Q: A phenylalanine sits on a helix at this site, with acidic residues and arginines around it. The target is the addiction module toxin RelE from an Alphaproteobacteria bacterium, and the binder is a nanobody.

Target: MFTVVENPYFIKKASKILTDEQRIELIDFISVNYNRGDTISGSGGVKKLRFAHQTGKGKSGASRVIYLVLDQKGCVHLIDIFEKNTKENLSDADKNAMKKLTEILKK

Starting binder: QVQLQESGGGLVQPGGSLRLSCAASGSTFSIVQMGWYRQAPGKQRELVAAIQDDGSTDYADSVKGRFTISRDNAKNTVYLQMNSLKPEDTAVYYCTAVTGDDYRLYWGQGTQVTVSS

Structure prediction before any mutation:
Amino acid sequence: MFTVVENPYFIKKASKILTDEQRIELIDFISVNYNRGDTISGSGGVKKLRFAHQTGKGKSGASRVIYLVLDQKGCVHLIDIFEKNTKENLSDADKNAMKKLTEILKK
Amino acid sequence: QVQLQESGGGLVQPGGSLRLSCAASGSTFSIVQMGWYRQAPGKQRELVAAIQDDGSTDYADSVKGRFTISRDNAKNTVYLQMNSLKPEDTAVYYCTAVTGDDYRLYWGQGTQVTVSS
Repeated sequence: MFTVVENPYFIKKASKILTDEQRIELIDFISVNYNRGDTISGSGGVKKLRFAHQTGKGKSGASRVIYLVLDQKGCVHLIDIFEKNTKENLSDADKNAMKKLTEILKK
Repeated sequence: QVQLQESGGGLVQPGGSLRLSCAASGSTFSIVQMGWYRQAPGKQRELVAAIQDDGSTDYADSVKGRFTISRDNAKNTVYLQMNSLKPEDTAVYYCTAVTGDDYRLYWGQGTQVTVSS
């Protein structure tokens, strides 16, 4: 079971989408399901995973969670979250920013 | 809709053992993970143990060496063997299942485990 660390940007985004109870559910879910996400090409190993929840503060019952697994540290960093229906796509600049973040977190 | 039915809870003396069972029904998708969470009065819910469809397991540090999770994939049933029980293990234990289509987490109604002399 991995320790889950919420990055500040994730906290800001999640507060608009999930209730506090749903956020705790997500943290517990990721702590044992971190291997099920798909790796985002060009991101330095960042993963995405769909998390199905009841409609919370947002408009959708599902979210895409963006995270990095640090196997050597036994932890997972929650980086970002998007509602399913918001068609937010990761740009090349977003992926490059993720890659730089992964270099910092892996140290 | 996945439905989860726990059984095996109850009152037990410190040092005793219980075996929890939970059967999942109603799923049209494969169940890729089953697990157990617990919540004591006034405390935050915590993950106790999880088992994947490939048989790999995870345990909370507080239960390692005392609790064993297992599953029967053909029956979609998960078990938690709880040995060397302590008063600190007193909680409502919730069965969980994750489906492979969208990784939705389903919860049982919970079963009470009380460890008291």

How should I read what follows?

A: Every structure and every effect on binding is computed, not measured. Numbering runs sequentially along each chain, with no antibody scheme. Each step edits the binder and is compared with the incumbent, the best design so far.

Q: Binder Tyr103, in CDR3, packs against target Phe29, Arg36 and Leu49. Does p.Tyr103Trp weaken or strengthen binding?

A: It weakens predicted binding greatly. No reliable pose emerges, perhaps because the larger ring cannot fit among those residues.

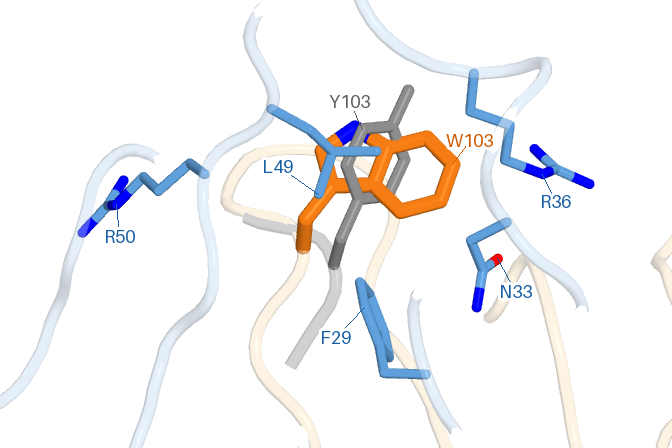
Binder p.Tyr103Trp near target Phe29, Arg36 and Leu49, with the old side chain gray, the new one orange and target residues blue. Each close-up shows one of several predicted models, with close polar atoms joined by dashes; the text goes by what most predictions agree on, which may be fewer bonds.

Q: Leu105, also in CDR3, has no consistent target contact. Does p.Leu105Arg reduce affinity?

A: Yes, predicted affinity falls sharply, and the binder's placement becomes uncertain. A charge may be unwelcome so near target Phe29.

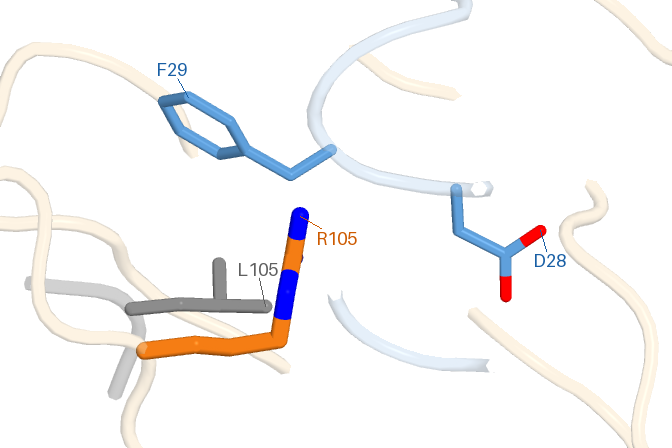
Binder p.Leu105Arg near target Asp28 and Phe29.

Q: Asp58, in CDR2, hydrogen-bonds to the backbone of target Met1 and rests against Met1 and Val32. With p.Asp58Ile, would this be a poorer binder?

A: Yes, a poorer one is predicted, with no dependable pose. A branched hydrophobic group may crowd the target's N-terminus.

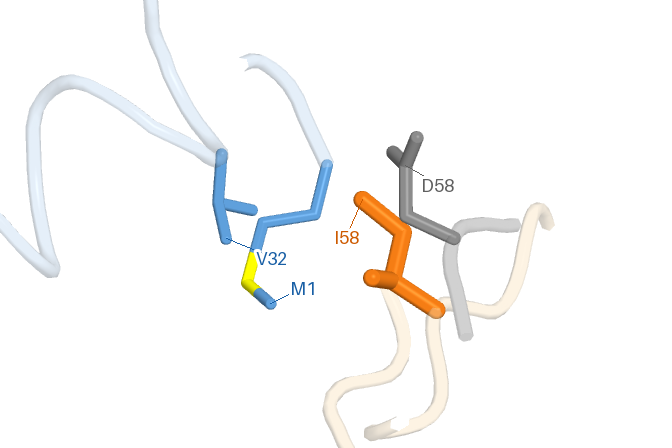
Binder p.Asp58Ile near target Met1 and Val32.

Q: Gln52, in CDR2, hydrogen-bonds to target Arg36 and the target's Val32 backbone. In what direction, if any, would p.Gln52Asn move binding, together with p.Tyr103Glu at the ring against target Phe29?

A: Far downward in the prediction, which settles on no pose. Asparagine shortens the reach and glutamate removes the ring, so either could be responsible.

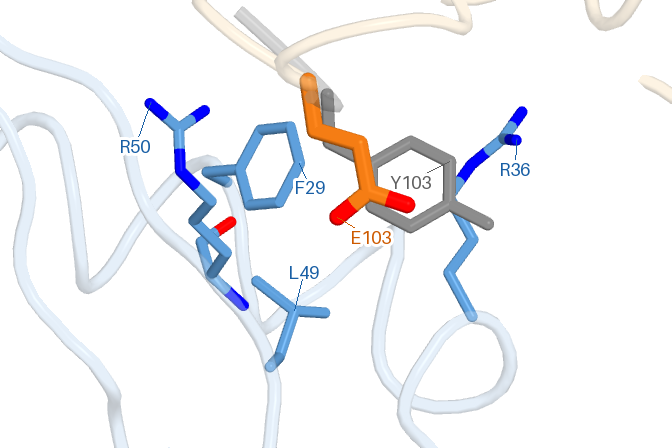
Binder p.Tyr103Glu near target Phe29, Arg36, Leu49 and Arg50.

Q: Arg104, in CDR3, leans on target Ala52, while Leu105 has no steady partner. Does the variant with p.Arg104Lys and p.Leu105Val hold on as well as before?

A: No, it is expected to hold less well. Without a trustworthy pose, contacts cannot explain why.

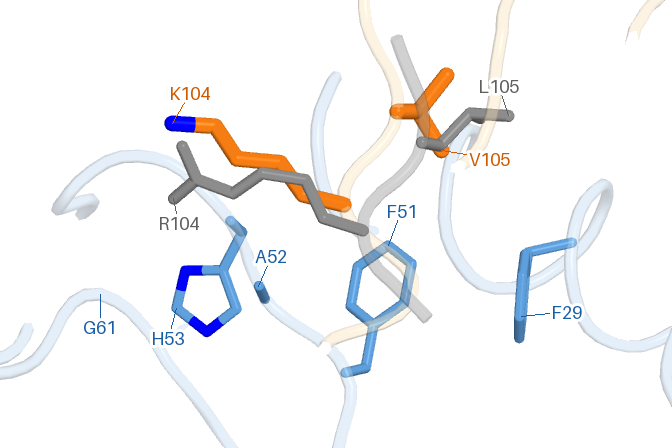
Binder p.Arg104Lys and p.Leu105Val near target Phe29, Phe51 and Ala52.

Q: Binder Val32, in CDR1, packs on target Arg36 and hydrogen-bonds to it through the backbone. Tyr59, in CDR2, grazes target Met1. Do p.Val32Ile and p.Tyr59Val weaken or strengthen binding?

A: Neither; predicted binding is steady, and the incumbent stays. The contacts persist, probably because a backbone bond depends little on the side chain and position 59 is peripheral.

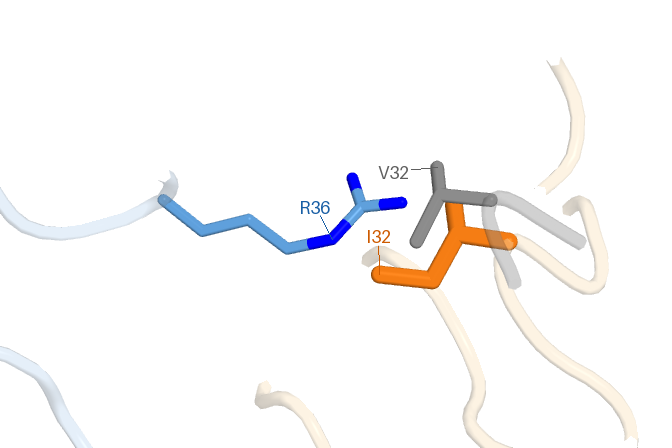
Binder p.Val32Ile beside target Arg36.

Q: Val98, in CDR3, shares target Phe29 with Tyr103. Do p.Val98His and p.Tyr103Ser reduce affinity?

A: Yes, computed affinity drops steeply, and no convincing pose remains. Both edits make the cover over Phe29 more polar, a likely shared cause.

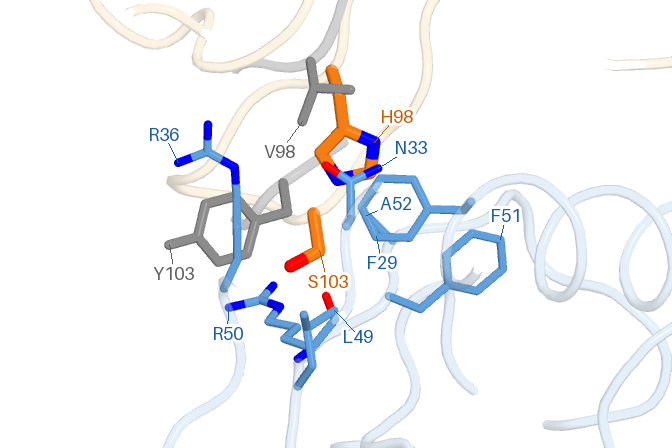
Binder p.Val98His and p.Tyr103Ser, laid onto the earlier design's pose, near target Phe29, Arg36 and Leu49.

Q: Asp102, in CDR3, lies against target Arg50. With p.Asp102Thr, would this be a poorer binder?

A: No, a better one is predicted, and it becomes the incumbent. Thr102 touches target Arg50 and Ala52, binder Tyr103 gains backbone-to-backbone hydrogen bonds with both, and framework Trp107 gains a hydrogen bond to target Glu25. Threonine favors extended backbones, which may help CDR3 pair with the target's strand.

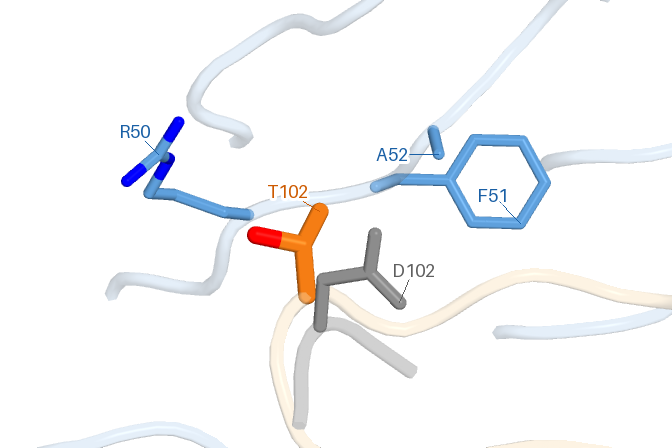
Binder p.Asp102Thr beside target Arg50, Phe51 and Ala52.

Q: Gln52 bonds to target Val32 and Arg36, and Leu105 now touches target Glu25. Which way, if any, would p.Gln52Lys with p.Leu105Phe move binding?

A: Upward, by prediction, and both are carried forward. Lys52 loses the Arg36 bond but keeps the one to Val32's backbone and packs on that residue. Phe105 reaches target Glu25, Phe29 and Phe51. In the framework, Tyr37 gains a hydrogen bond to target Asp28, and Leu47 packs against it. Aromatic packing plausibly helps, though neither edit is isolated.

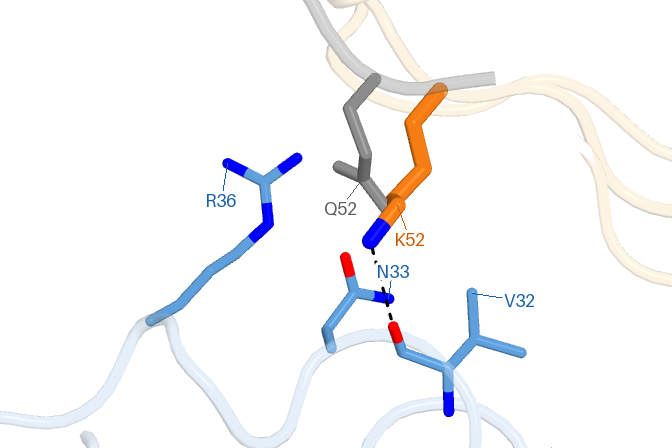
Binder p.Gln52Lys near target Val32, Asn33 and Arg36.

Q: Asp58 still contacts target Met1 and Val32. Thr102 packs on target Arg50 and Ala52, with a backbone bond to the latter. Does the variant with p.Asp58Gly and p.Thr102Pro hold on as well?

A: Yes, and even better in the model, making it the incumbent. Gly58 only brushes Met1. Pro102 keeps the packing without the backbone bond, and binder Asp101 gains a salt bridge to Arg50. Proline may stiffen the loop usefully, but the edits share the credit.

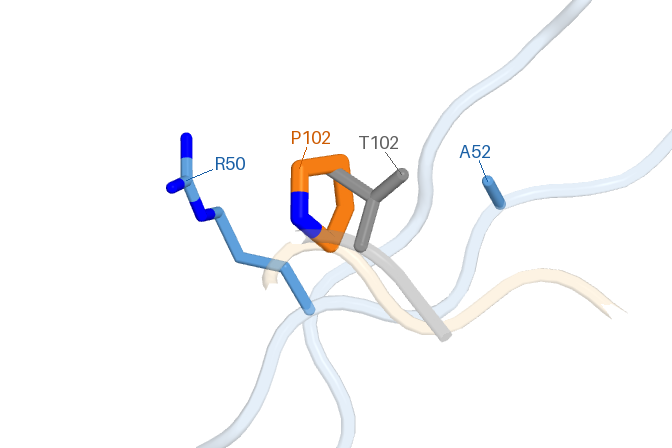
Binder p.Thr102Pro beside target Arg50 and Ala52.

Q: Gln33, in CDR1, hydrogen-bonds to target Asn33, and Tyr103 keeps its packing and strand bonds. Do p.Gln33Leu and p.Tyr103Phe weaken or strengthen binding?

A: They weaken predicted binding severely, leaving the pose unresolved. Leucine cannot make that hydrogen bond and phenylalanine lacks the hydroxyl; which matters more is unclear.

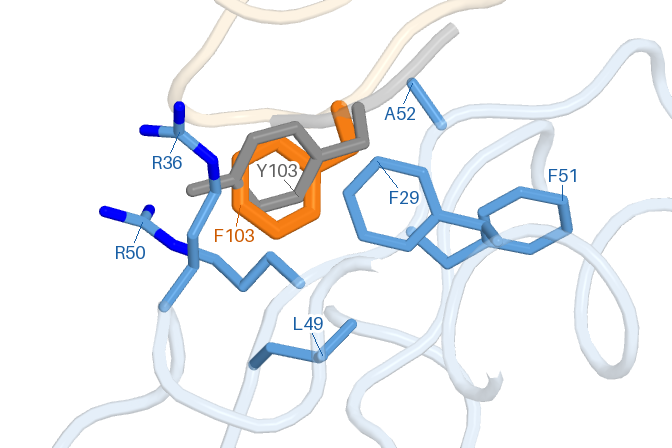
Binder p.Tyr103Phe near target Phe29, Arg36 and Leu49.

Q: Lys52 holds target Val32, and Phe105 meets target Glu25, Phe29 and Phe51. Do p.Lys52Val and p.Phe105Trp reduce affinity?

A: Yes, modelled affinity decreases greatly. Val52 loses the hydrogen bond and only skims target Val32, Asn33 and Arg36, while Trp105 keeps the same partners. Lost reach and added bulk are both candidates.

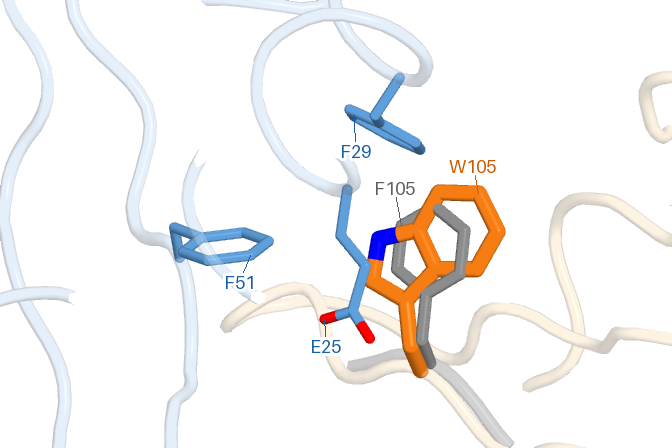
Binder p.Phe105Trp near target Glu25, Phe29 and Phe51.

Q: Asp101, in CDR3, pairs with target Arg50, and Pro102 packs on target Arg50 and Ala52. With p.Asp101Gly and p.Pro102Met, would this be a poorer binder?

A: Yes, a much poorer one is predicted. The salt bridge disappears, and Met102 trades Ala52 for target Ala62. Both edits may also loosen the loop.

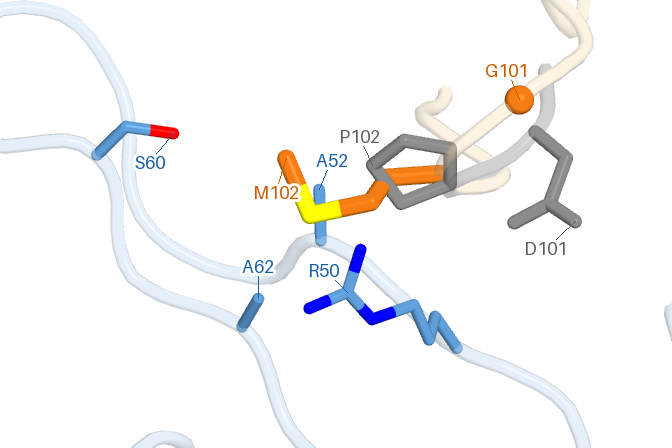
Binder p.Asp101Gly and p.Pro102Met near target Arg50, Ala52 and Ala62.

Q: Tyr59 grazes target Met1, and Arg104 rests on target Ala52. Which way, if any, would p.Tyr59Leu with p.Arg104Lys move binding?

A: Predicted binding stays put, as does the incumbent. Both contacts survive, and Pro102 additionally touches target Ala62. Lysine seems an adequate substitute, which points tentatively to Val105 in the earlier pairing with it.

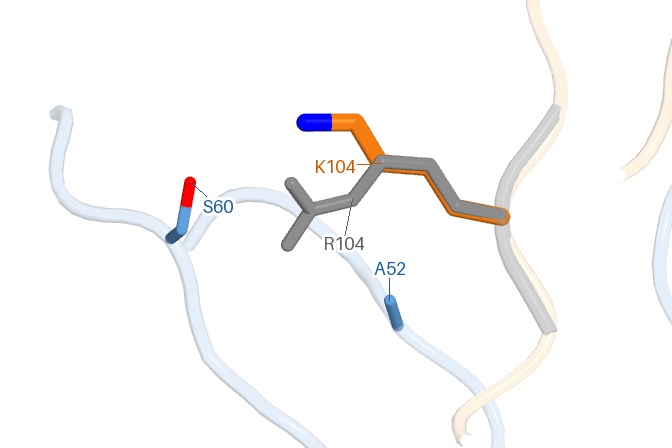
Binder p.Arg104Lys near target Ala52 and Ser60.

Q: Lys52 bonds to and packs on target Val32, while Tyr59 hardly reaches target Met1. Does the variant with p.Lys52Gly and p.Tyr59Leu hold on as well?

A: No, its computed hold is weaker. Gly52 gives up Val32 and scarcely meets target Arg36. Leu59 still grazes Met1 and appears tolerated in the previous step, so losing lysine is the likelier cause.

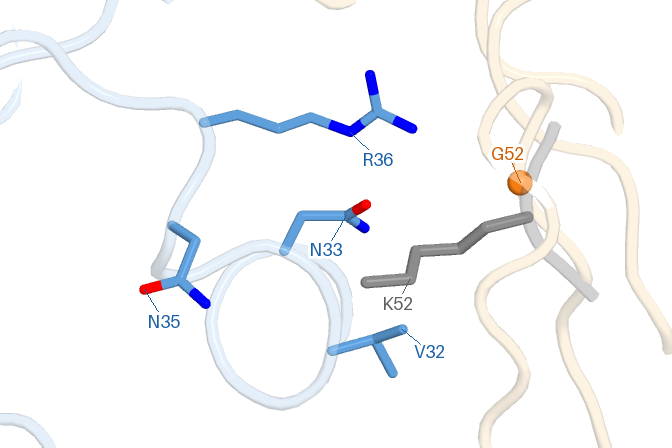
Binder p.Lys52Gly near target Val32, Asn33 and Arg36.

Q: Tyr103 packs on target Phe29, Arg36 and Leu49, and its backbone bonds to target Arg50 and Ala52. Does p.Tyr103Asp weaken or strengthen binding?

A: It weakens predicted binding drastically, with no credible pose. A short acid presumably cannot replace the ring's packing, even with arginines nearby.

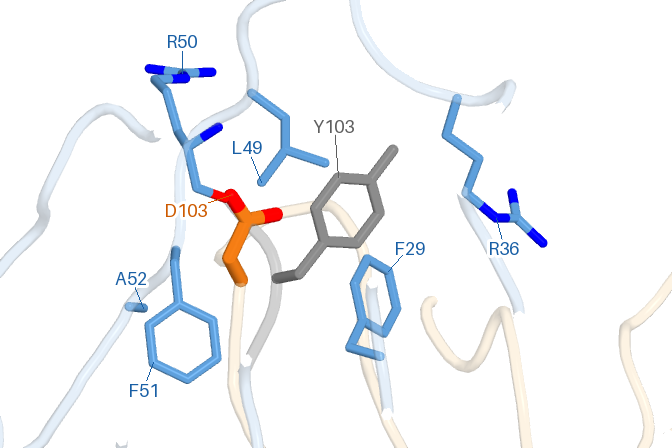
Binder p.Tyr103Asp, laid onto the earlier design's pose, near target Phe29, Arg36 and Leu49.

Q: Asp101 bridges to target Arg50, and Tyr103 has those same contacts. Do p.Asp101Ser and p.Tyr103Arg reduce affinity?

A: Yes, expected affinity plunges, and the placement is unreliable. Removing an acid and adding a base near target Arg36 and Arg50 may repel, on top of losing the ring.

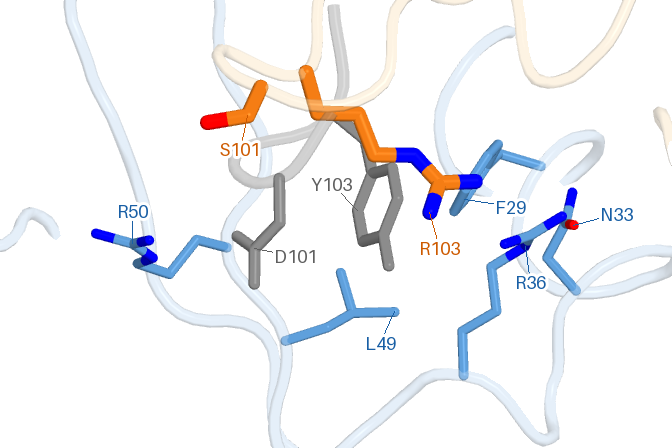
Binder p.Asp101Ser and p.Tyr103Arg, laid onto the earlier design's pose, near target Phe29, Arg36 and Arg50.

Q: Phe105 sits against target Glu25, Phe29 and Phe51. With p.Phe105Trp alone, would this be a poorer binder?

A: Yes, far poorer in the prediction. Trp105 keeps all three partners and adds a hydrogen bond to Glu25's backbone, so the contacts do not explain it; the ring may be too large. This edit could by itself account for the drop when paired with Val52.

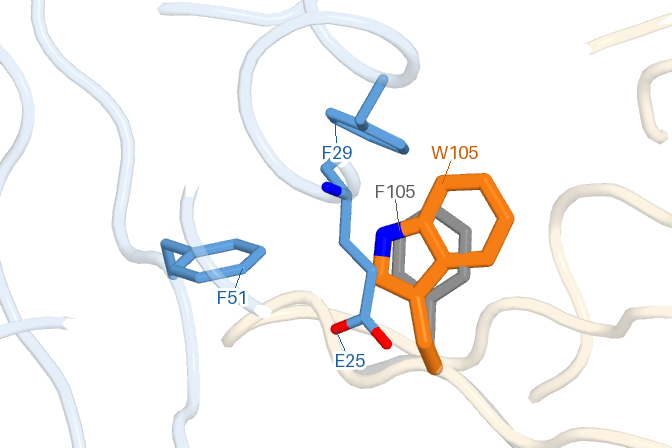
Binder p.Phe105Trp among target Glu25, Phe29 and Phe51.

Q: Asp101 forms its salt bridge with target Arg50. Which way, if any, would p.Asp101Gly alone move binding?

A: Downward, as modelled. Gly101 hardly reaches Arg50, suggesting the charge pair matters. The loss is smaller than with Met102 alongside, so replacing proline probably carries its own cost.

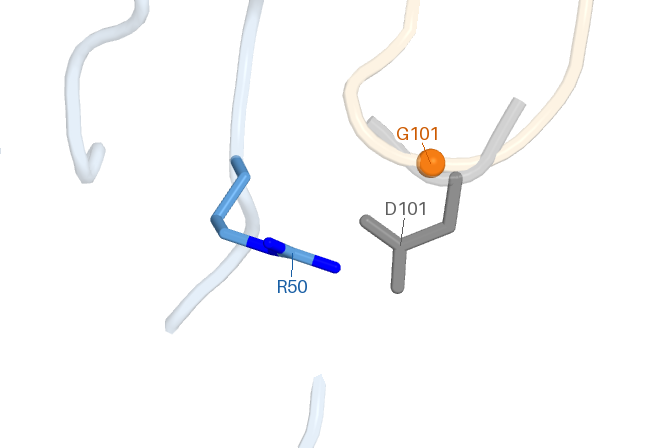
Binder p.Asp101Gly beside target Arg50.

Q: Which design is best overall?

A: The one carrying p.Gln52Lys, p.Asp58Gly, p.Asp102Pro and p.Leu105Phe. It is predicted to bind far better than the start, with a confidently modelled interface.

Final binder: QVQLQESGGGLVQPGGSLRLSCAASGSTFSIVQMGWYRQAPGKQRELVAAIKDDGSTGYADSVKGRFTISRDNAKNTVYLQMNSLKPEDTAVYYCTAVTGDPYRFYWGQGTQVTVSS

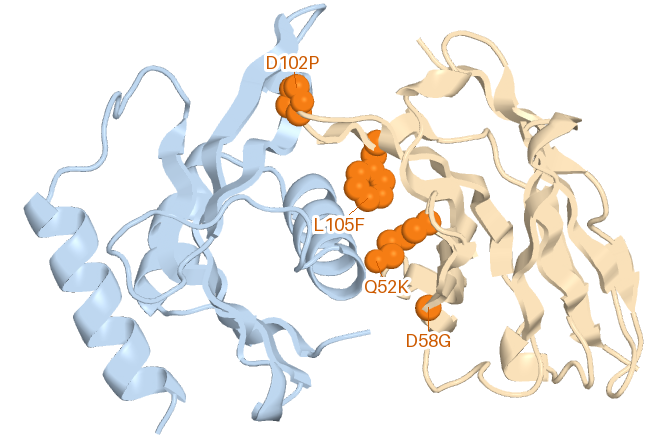
The final complex, with the target pale blue, the binder pale orange and side chains that differ from the start as orange spheres.

Q: What does this target want from a binder?

A: The predictions favor a CDR3 that covers target Phe29 with Val98, Tyr103 and Phe105 while pairing its backbone with target Arg50 and Ala52. They favor an acid at binder position 101, proline or threonine over aspartate at 102, and a long hydrogen-bond donor at 52. Around that core, binder Val32 and Asp53 hold target Arg36, Gln33 meets target Asn33, and framework Tyr37 and Trp107 bond to target Asp28 and Glu25. Conservative changes at binder 32 and 104 appear tolerated, as do aliphatic residues at 59.

The predictions argue against replacing Tyr103, since every variant that does so fares far worse. They also disfavor tryptophan or arginine at 105, isoleucine at 58, and glycine at 52 or 101.